Interviewer: The binder covers a strand and nearby helices of a GCN5-related N-acetyltransferase from Bacteroidota.

The target sequence is: MIELRTYTLDVVEAYASYRNNKIIFDNGYDKVPNPFTLKDAEDFIHLQTKKAIPERKLIYWKDQFVGEIGITINTDVFRLSAEMGYFIGAPFWGNGIASEAIKLMVDYSFKTFEIIRIEAGVFSFNKASMRVLEKKWFLP

The starting 68-residue minibinder is: MDFDDEYEPLLLKFYKKGDLVYIRGLARDLKTGEFYAYYYVFDLKTNEVKFEDIKKLSEEEMEEFLKQ

Structure prediction before any mutation:
Amino acid sequence: MIELRTYTLDVVEAYASYRNNKIIFDNGYDKVPNPFTLKDAEDFIHLQTKKAIPERKLIYWKDQFVGEIGITINTDVFRLSAEMGYFIGAPFWGNGIASEAIKLMVDYSFKTFEIIRIEAGVFSFNKASMRVLEKKWFLP
Amino acid sequence: MDFDDEYEPLLLKFYKKGDLVYIRGLARDLKTGEFYAYYYVFDLKTNEVKFEDIKKLSEEEMEEFLKQ
Repeated sequence: MIELRTYTLDVVEAYASYRNNKIIFDNGYDKVPNPFTLKDAEDFIHLQTKKAIPERKLIYWKDQFVGEIGITINTDVFRLSAEMGYFIGAPFWGNGIASEAIKLMVDYSFKTFEIIRIEAGVFSFNKASMRVLEKKWFLP
Repeated sequence: MDFDDEYEPLLLKFYKKGDLVYIRGLARDLKTGEFYAYYYVFDLKTNEVKFEDIKKLSEEEMEEFLKQ
């Protein structure tokens, strides 16, 4: 069972560990310090606990903290749209966690914020990145 | 929205109109490396999927998907 929960300082060590994973760091949806220290995690999580209407949530699976999902609402002419990002801790990949978390976050976001569009994607998925993916999958 | 351990989502777009969410996505089959586009219409009030379509993409179709 996948749940989205508000931030708690109980997850600081796991959060830092997940964010220091090279694949998660290299493919991150936001900019974070490198290395991402326990102090960085503590400061970030503490800030999130103060948000009354959070734009980011923790992902729990089987009552265990496994990842993070959130949106960033655009400003000015694009303020009705948001960009969504997430990560799943490496030990939990391959369990369908991301798809369920995305569903829950999209539902929460459309019901909570005055937005009409949410987009998510790996940075490497533009046209230039698609050529790299084609080479990786279709080249010997 | 079935992002299980067999598929990796690569691009997701969600557009809300009234109580309906129109979903357009691109995913990669982790076993075969093939690309699939999927289309859903989701009702926010009932939490029901009103429409679902999934299509395997050729290279040309993938390029057209990305232009949208």

How do they meet?

Designer: Strand to strand: binder L12, F14 and K16 form backbone hydrogen bonds with target A120, I118 and I116, respectively. All structures and binding effects here are computed predictions, not measurements.

Interviewer: What does the binder mutant D2A/L26I do?

Designer: D2 grazes target S99, while L26 has no lasting contact. Predicted binding is about the same, so the starting design stays. The binder shifts, but neither new residue engages the target.

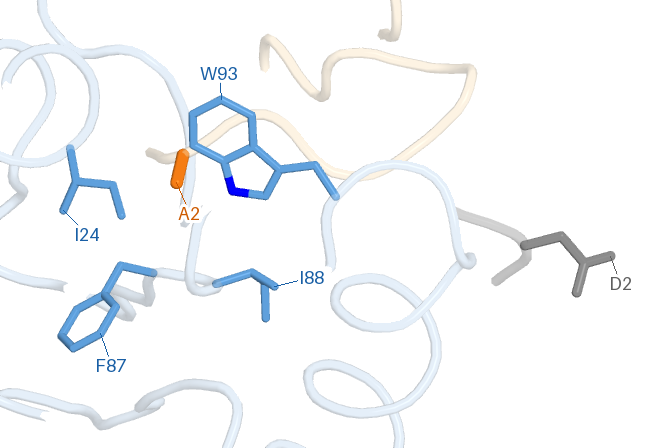
D2A near target I24, F87, I88 and W93, with the old side chain overlaid in gray, the new one orange and target residues blue. Each close-up shows one of several predicted models, with close polar atoms joined by dashes; a bond that most other predictions lack is treated as absent in the text.

Interviewer: And G33V?

Designer: G33, in the third strand, brushes target W137. The mutant is neither a better nor a poorer predicted binder and is set aside. Valine finds no steady partner, so its bulk apparently adds nothing.

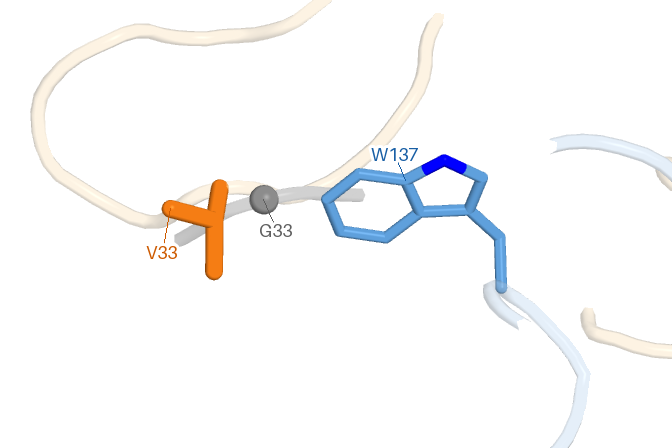
G33V beside target W137.

Interviewer: What about D5H?

Designer: Loop residue D5 skims target G94, N95 and G96. Predicted stability hardly changes, and aspartate stays. Histidine makes no lasting contact, suggesting those light touches matter little.

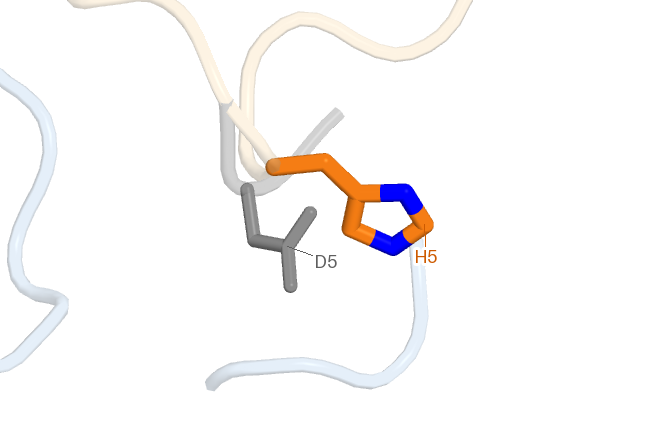
D5H, with the old binder overlaid and no target residue close enough to show.

Interviewer: How does V21F/L66F fare?

Designer: V21, in the second strand, rests against target F110, and helix residue L66 just reaches target M130. The pair is predicted to destabilize the complex. No reliable binding arrangement emerges; crowding by either ring is possible, but their effects cannot be separated.

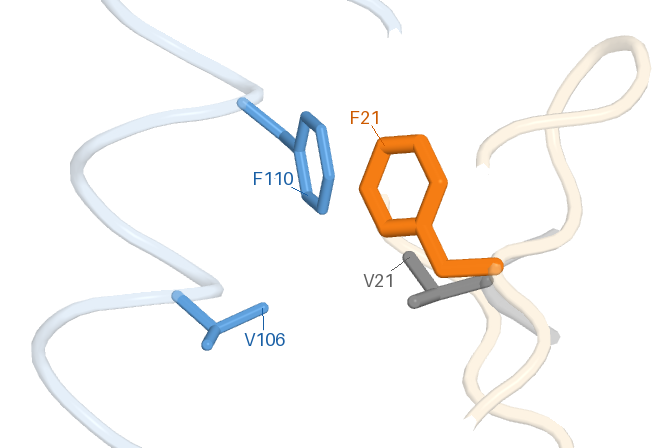
V21F beside target V106 and F110.

Interviewer: What happens with L10E?

Designer: L10, in the first strand, lightly touches target G121, V122 and F125. This is a poorer predicted binder. Its placement is uncertain, but a charge probably suits those nonpolar neighbours badly.

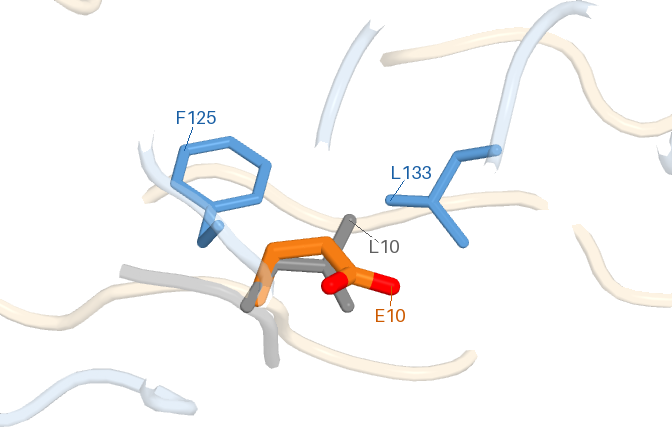
L10E overlaid on the earlier pose, near target F125 and L133.

Interviewer: And F14Q?

Designer: F14 nestles among target M84, I102, V106, F110 and I118. Glutamine is predicted to destabilize the complex. The mutant cannot be placed confidently, plausibly because a polar amide fills this hydrophobic pocket poorly.

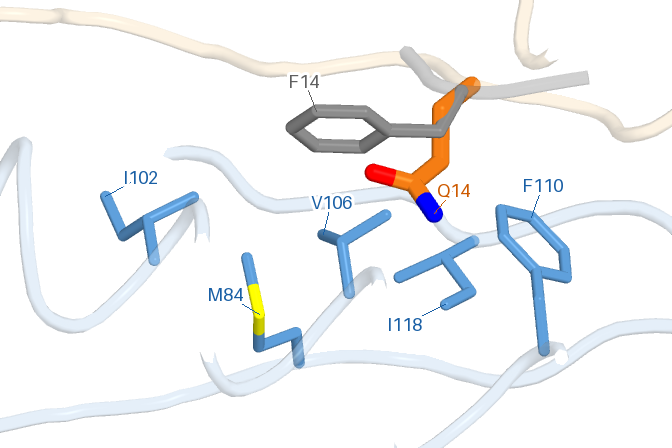
F14Q overlaid on the earlier pose, among target M84, I102, V106, F110 and I118.

Interviewer: What does K16M do?

Designer: Besides its backbone bond, K16 lies against target F110 and I116. The mutant is a poorer predicted binder, with no dependable pose. Methionine resembles lysine's nonpolar stem, so the charged tip may matter, though the contacts don't show why.

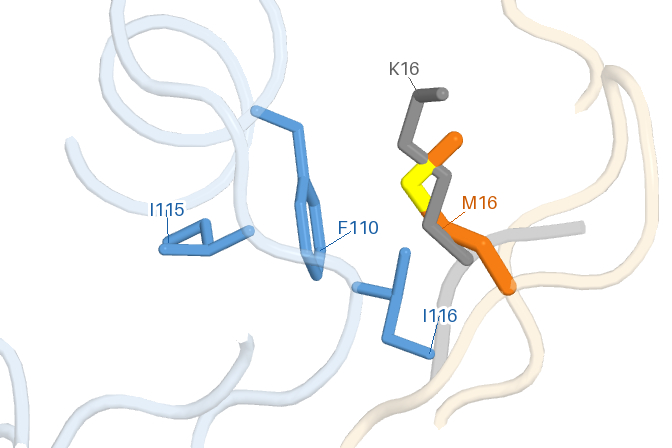
K16M overlaid on the earlier pose, near target F110, I115 and I116.

Interviewer: And Y15K/K16M?

Designer: Both original residues touch target I116, and K16 also meets target F110. Together the substitutions are predicted to destabilize the complex, and the arrangement is unresolved. K16M alone is unfavourable, so Y15K's share is unclear.

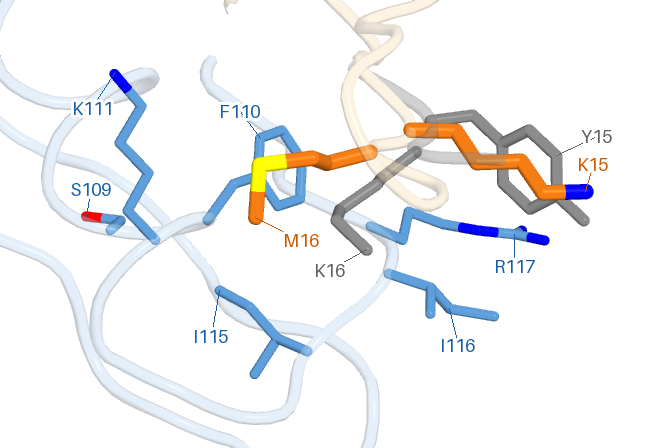
Y15K/K16M overlaid on the earlier pose, near target F110, I115, I116 and R117.

Interviewer: What about D4G?

Designer: D4, in the opening loop, grazes target G96. This is a far better predicted binder and becomes the best design so far. Glycine has no steady contact, but the binder resettles: its F42 meets target V106 and D107, its Y15 moves from target I116 to R117, and its L44 stops packing against target K111. Added flexibility or the removed charge may permit that fit.

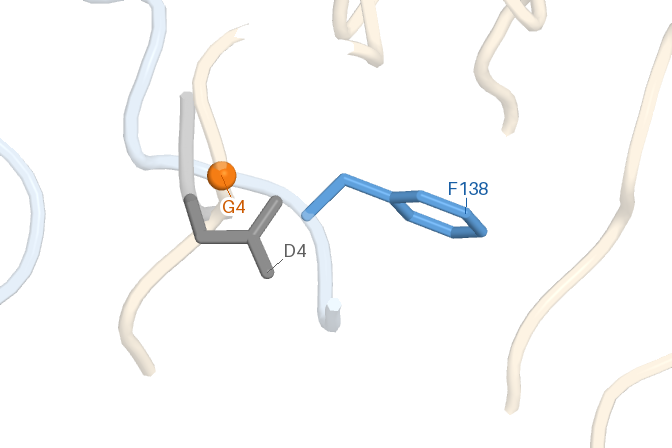
D4G, with the old binder overlaid on the new pose, near target F138.

Interviewer: With D4G carried forward, what does L10I/L44I do?

Designer: L10 now shares a backbone hydrogen bond with target V122. Loop residue L44 touches target D107 and makes a backbone hydrogen bond to target K111. The pair is predicted to destabilize the complex greatly. Both bonds survive, I10 reaches target L133, and I44 meets target F110 and K111, but binder F42 leaves target K103 and V106. Branching nearer the backbone, at either position, may disturb the fit.

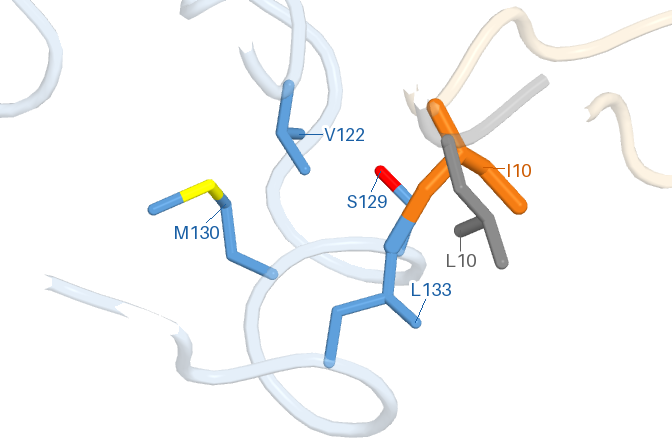
L10I among target V122, S129, M130 and L133.

Interviewer: And L10G/L44F?

Designer: These replace the same leucines, next to target V122, D107 and K111. The result is a much poorer predicted binder that cannot be placed reliably. Glycine might loosen the strand, or phenylalanine might crowd the target helix.

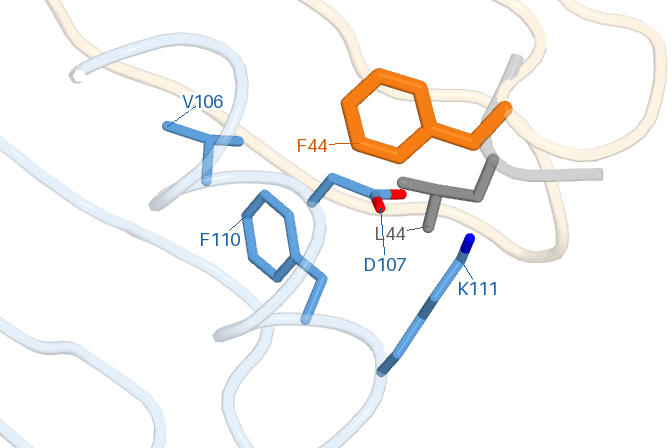
L44F near target V106, D107, F110 and K111.

Interviewer: How does D2P/K13I fare?

Designer: D2 now has no steady partner, and K13 lies against target E119. The pair is predicted to stabilize the complex and joins D4G in the best design so far. P2 stays free, while I13 rests on target R117. Binder Y7 gains target E134, and binder P9 gains target F125 and M130. Removing a positive charge near that arginine may help, but neither substitution is isolated.

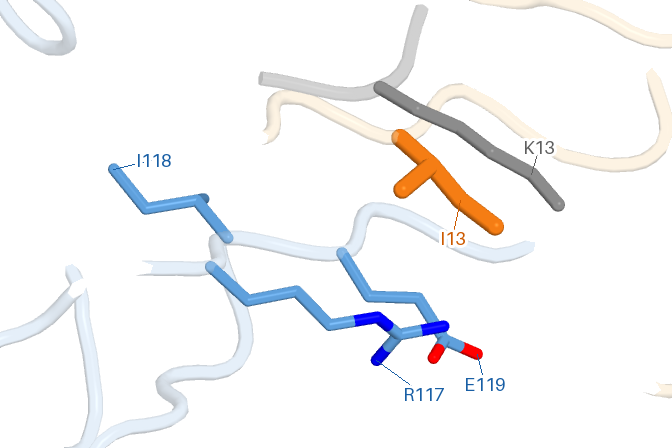
K13I beside target R117, I118 and E119.

Interviewer: What about F14L/Y38L on that background?

Designer: F14 contacts target I102, V106, F110, I118 and W137, and Y38 leans on target F138. This is a poorer predicted binder. L14 keeps the backbone bond but loses target I102 and W137, and L38 has no lasting contact. The shorter side chains probably lack the reach.

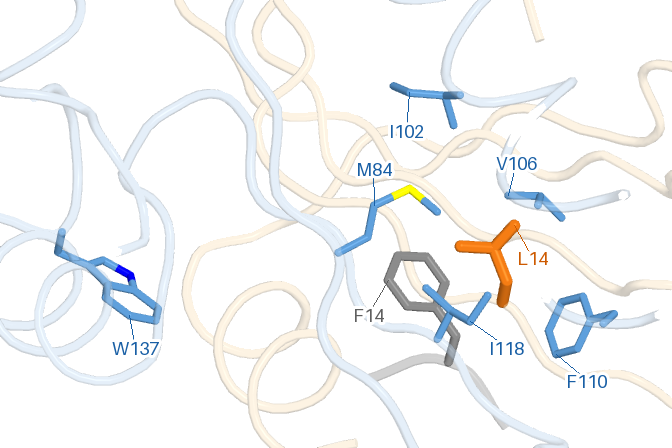
F14L among target I102, V106, F110, I118 and W137.

Interviewer: And N47K?

Designer: N47, in the fourth strand, makes a backbone hydrogen bond to target K103. Predicted stability is about level, so asparagine stays. Lysine keeps the bond and adds a salt bridge with target D107, but approaches positively charged target K111. Attraction and repulsion may cancel; binder Y7 and P9 also lose their contacts.

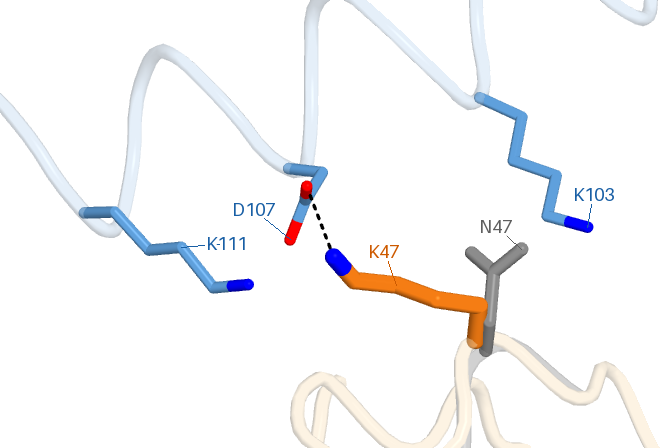
N47K near target K103, D107 and K111.

Interviewer: What does Y7H do?

Designer: Y7 sits against target E134. The mutant is a comparable predicted binder and isn't kept. Histidine makes no steady contact, binder P9 disengages, and binder L12 leaves target F125. New hydrogen bonds from binder M1 and E8 to target S99 and S129 may compensate.

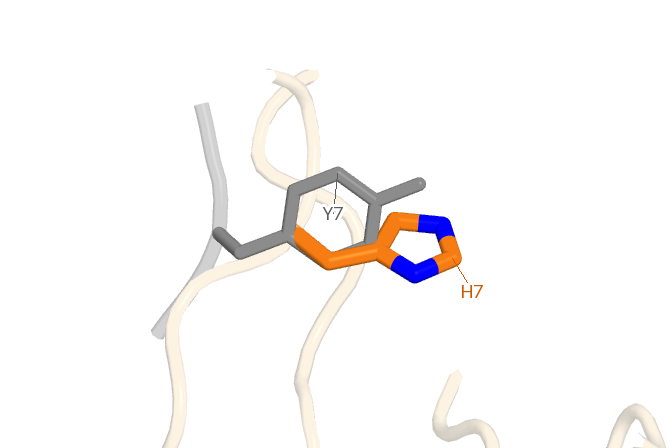
Y7H, with the old binder overlaid and no target residue close enough to show.

Interviewer: And M1F/L12E?

Designer: M1 has no lasting contact, while L12 pairs with target A120 and touches target F125. This mutant is predicted to destabilize the complex severely. F1 only brushes target S99; E12 keeps the backbone bond but loses the packing. Despite new contacts elsewhere, a charge on this nonpolar surface is the likelier cause.

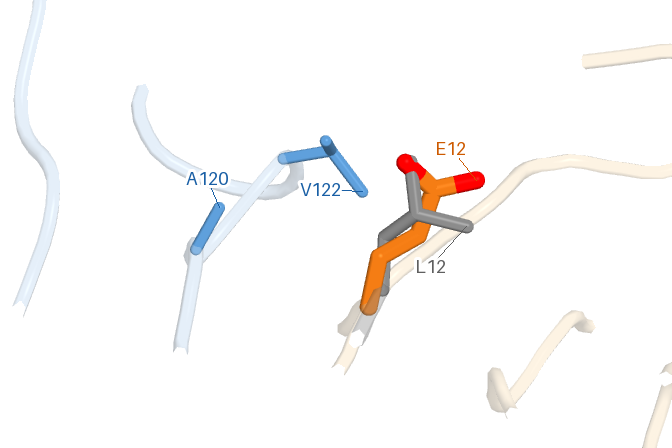
L12E, with the old binder overlaid on the new pose, near target A120 and V122.

Interviewer: What happens with V21Y?

Designer: V21 rests against target F110. Tyrosine makes a far poorer predicted binder, even though it keeps that contact and hydrogen-bonds to target D107. Binder Y7, P9 and L12 lose contacts, so the large ring may push the binder out of place, consistent with V21F/L66F.

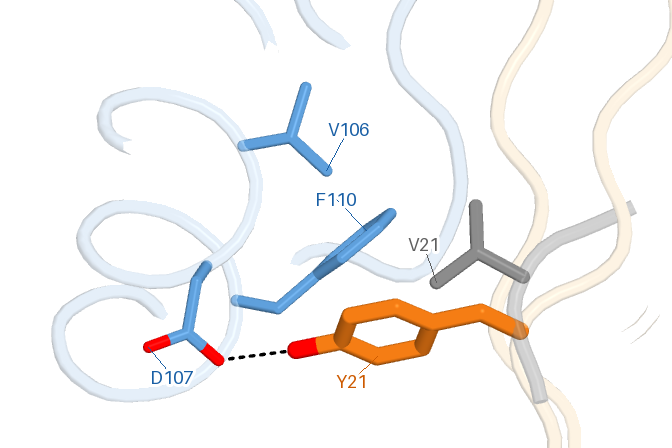
V21Y beside target V106, D107 and F110.

Interviewer: What about F14L alone?

Designer: F14 spans the pocket from target I102 and W137 to F110. Leucine is predicted to destabilize the complex. It again holds target V106, F110 and I118 but misses I102 and W137, suggesting that underfilling the pocket is costly even with binder Y38 intact.

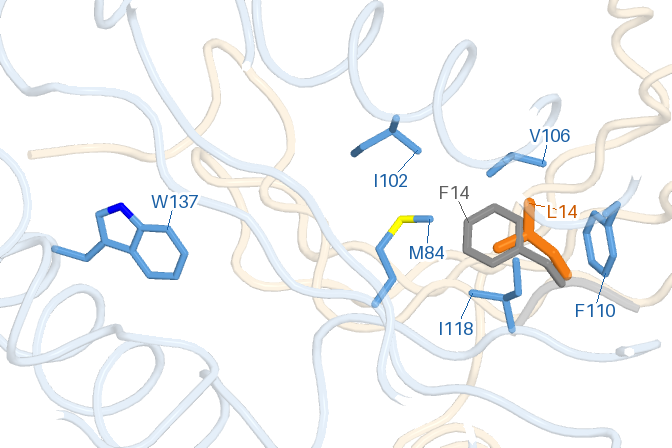
F14L among target M84, I102, V106, F110, I118 and W137.

Interviewer: And L12E/E59F?

Designer: L12 meets target A120 and F125, while helix residue E59 has no steady partner. Here is a much poorer predicted binder. F59 makes no lasting contact, and E12 retains only the backbone bond. L12E is never isolated, but it is the common suspect in both pairs. Since Y7H tolerates losing the contact with target F125, the charge probably matters more.

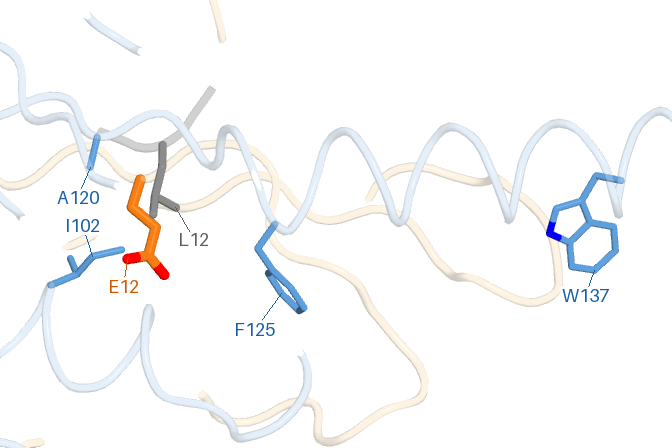
L12E near target I102, A120, F125 and W137.

Interviewer: Which design is best overall?

Designer: D2P/D4G/K13I, a far better predicted binder than the start, with a confidently modelled interface.

Its sequence is: MPFGDEYEPLLLIFYKKGDLVYIRGLARDLKTGEFYAYYYVFDLKTNEVKFEDIKKLSEEEMEEFLKQ

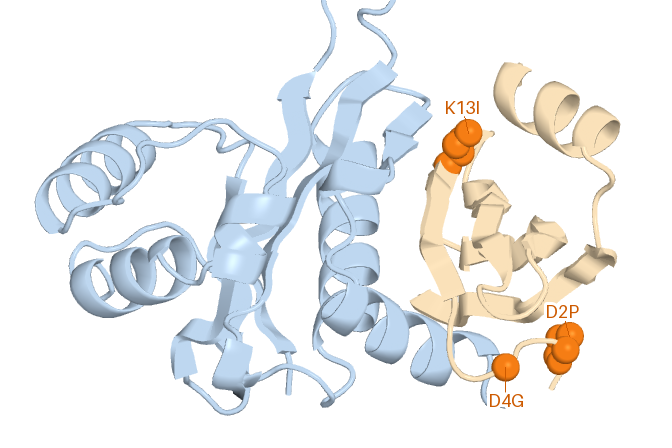
The whole complex, with the target pale blue, the binder pale orange and D2P/D4G/K13I as orange spheres.

Interviewer: What does this target want from a binder?

Designer: The predictions favor a strand whose positions 10, 12, 14 and 16 pair with the backbone of target V122, A120, I118 and I116. They prefer leucines at binder positions 10 and 12, phenylalanine filling the hydrophobic pocket at 14, and lysine at 16. Against the target helix, the best design keeps a compact V21 alongside F42 and L44. Glycine is favored at binder position 4, and P2 with I13 as a pair.

They argue against acidic residues at binder positions 10 and probably 12, smaller or polar side chains at 14, methionine at 16, aromatic rings at 21, and replacing L10 and L44 together. An added hydrogen bond or salt bridge need not improve predicted binding, because the fit of the whole sheet appears to matter more.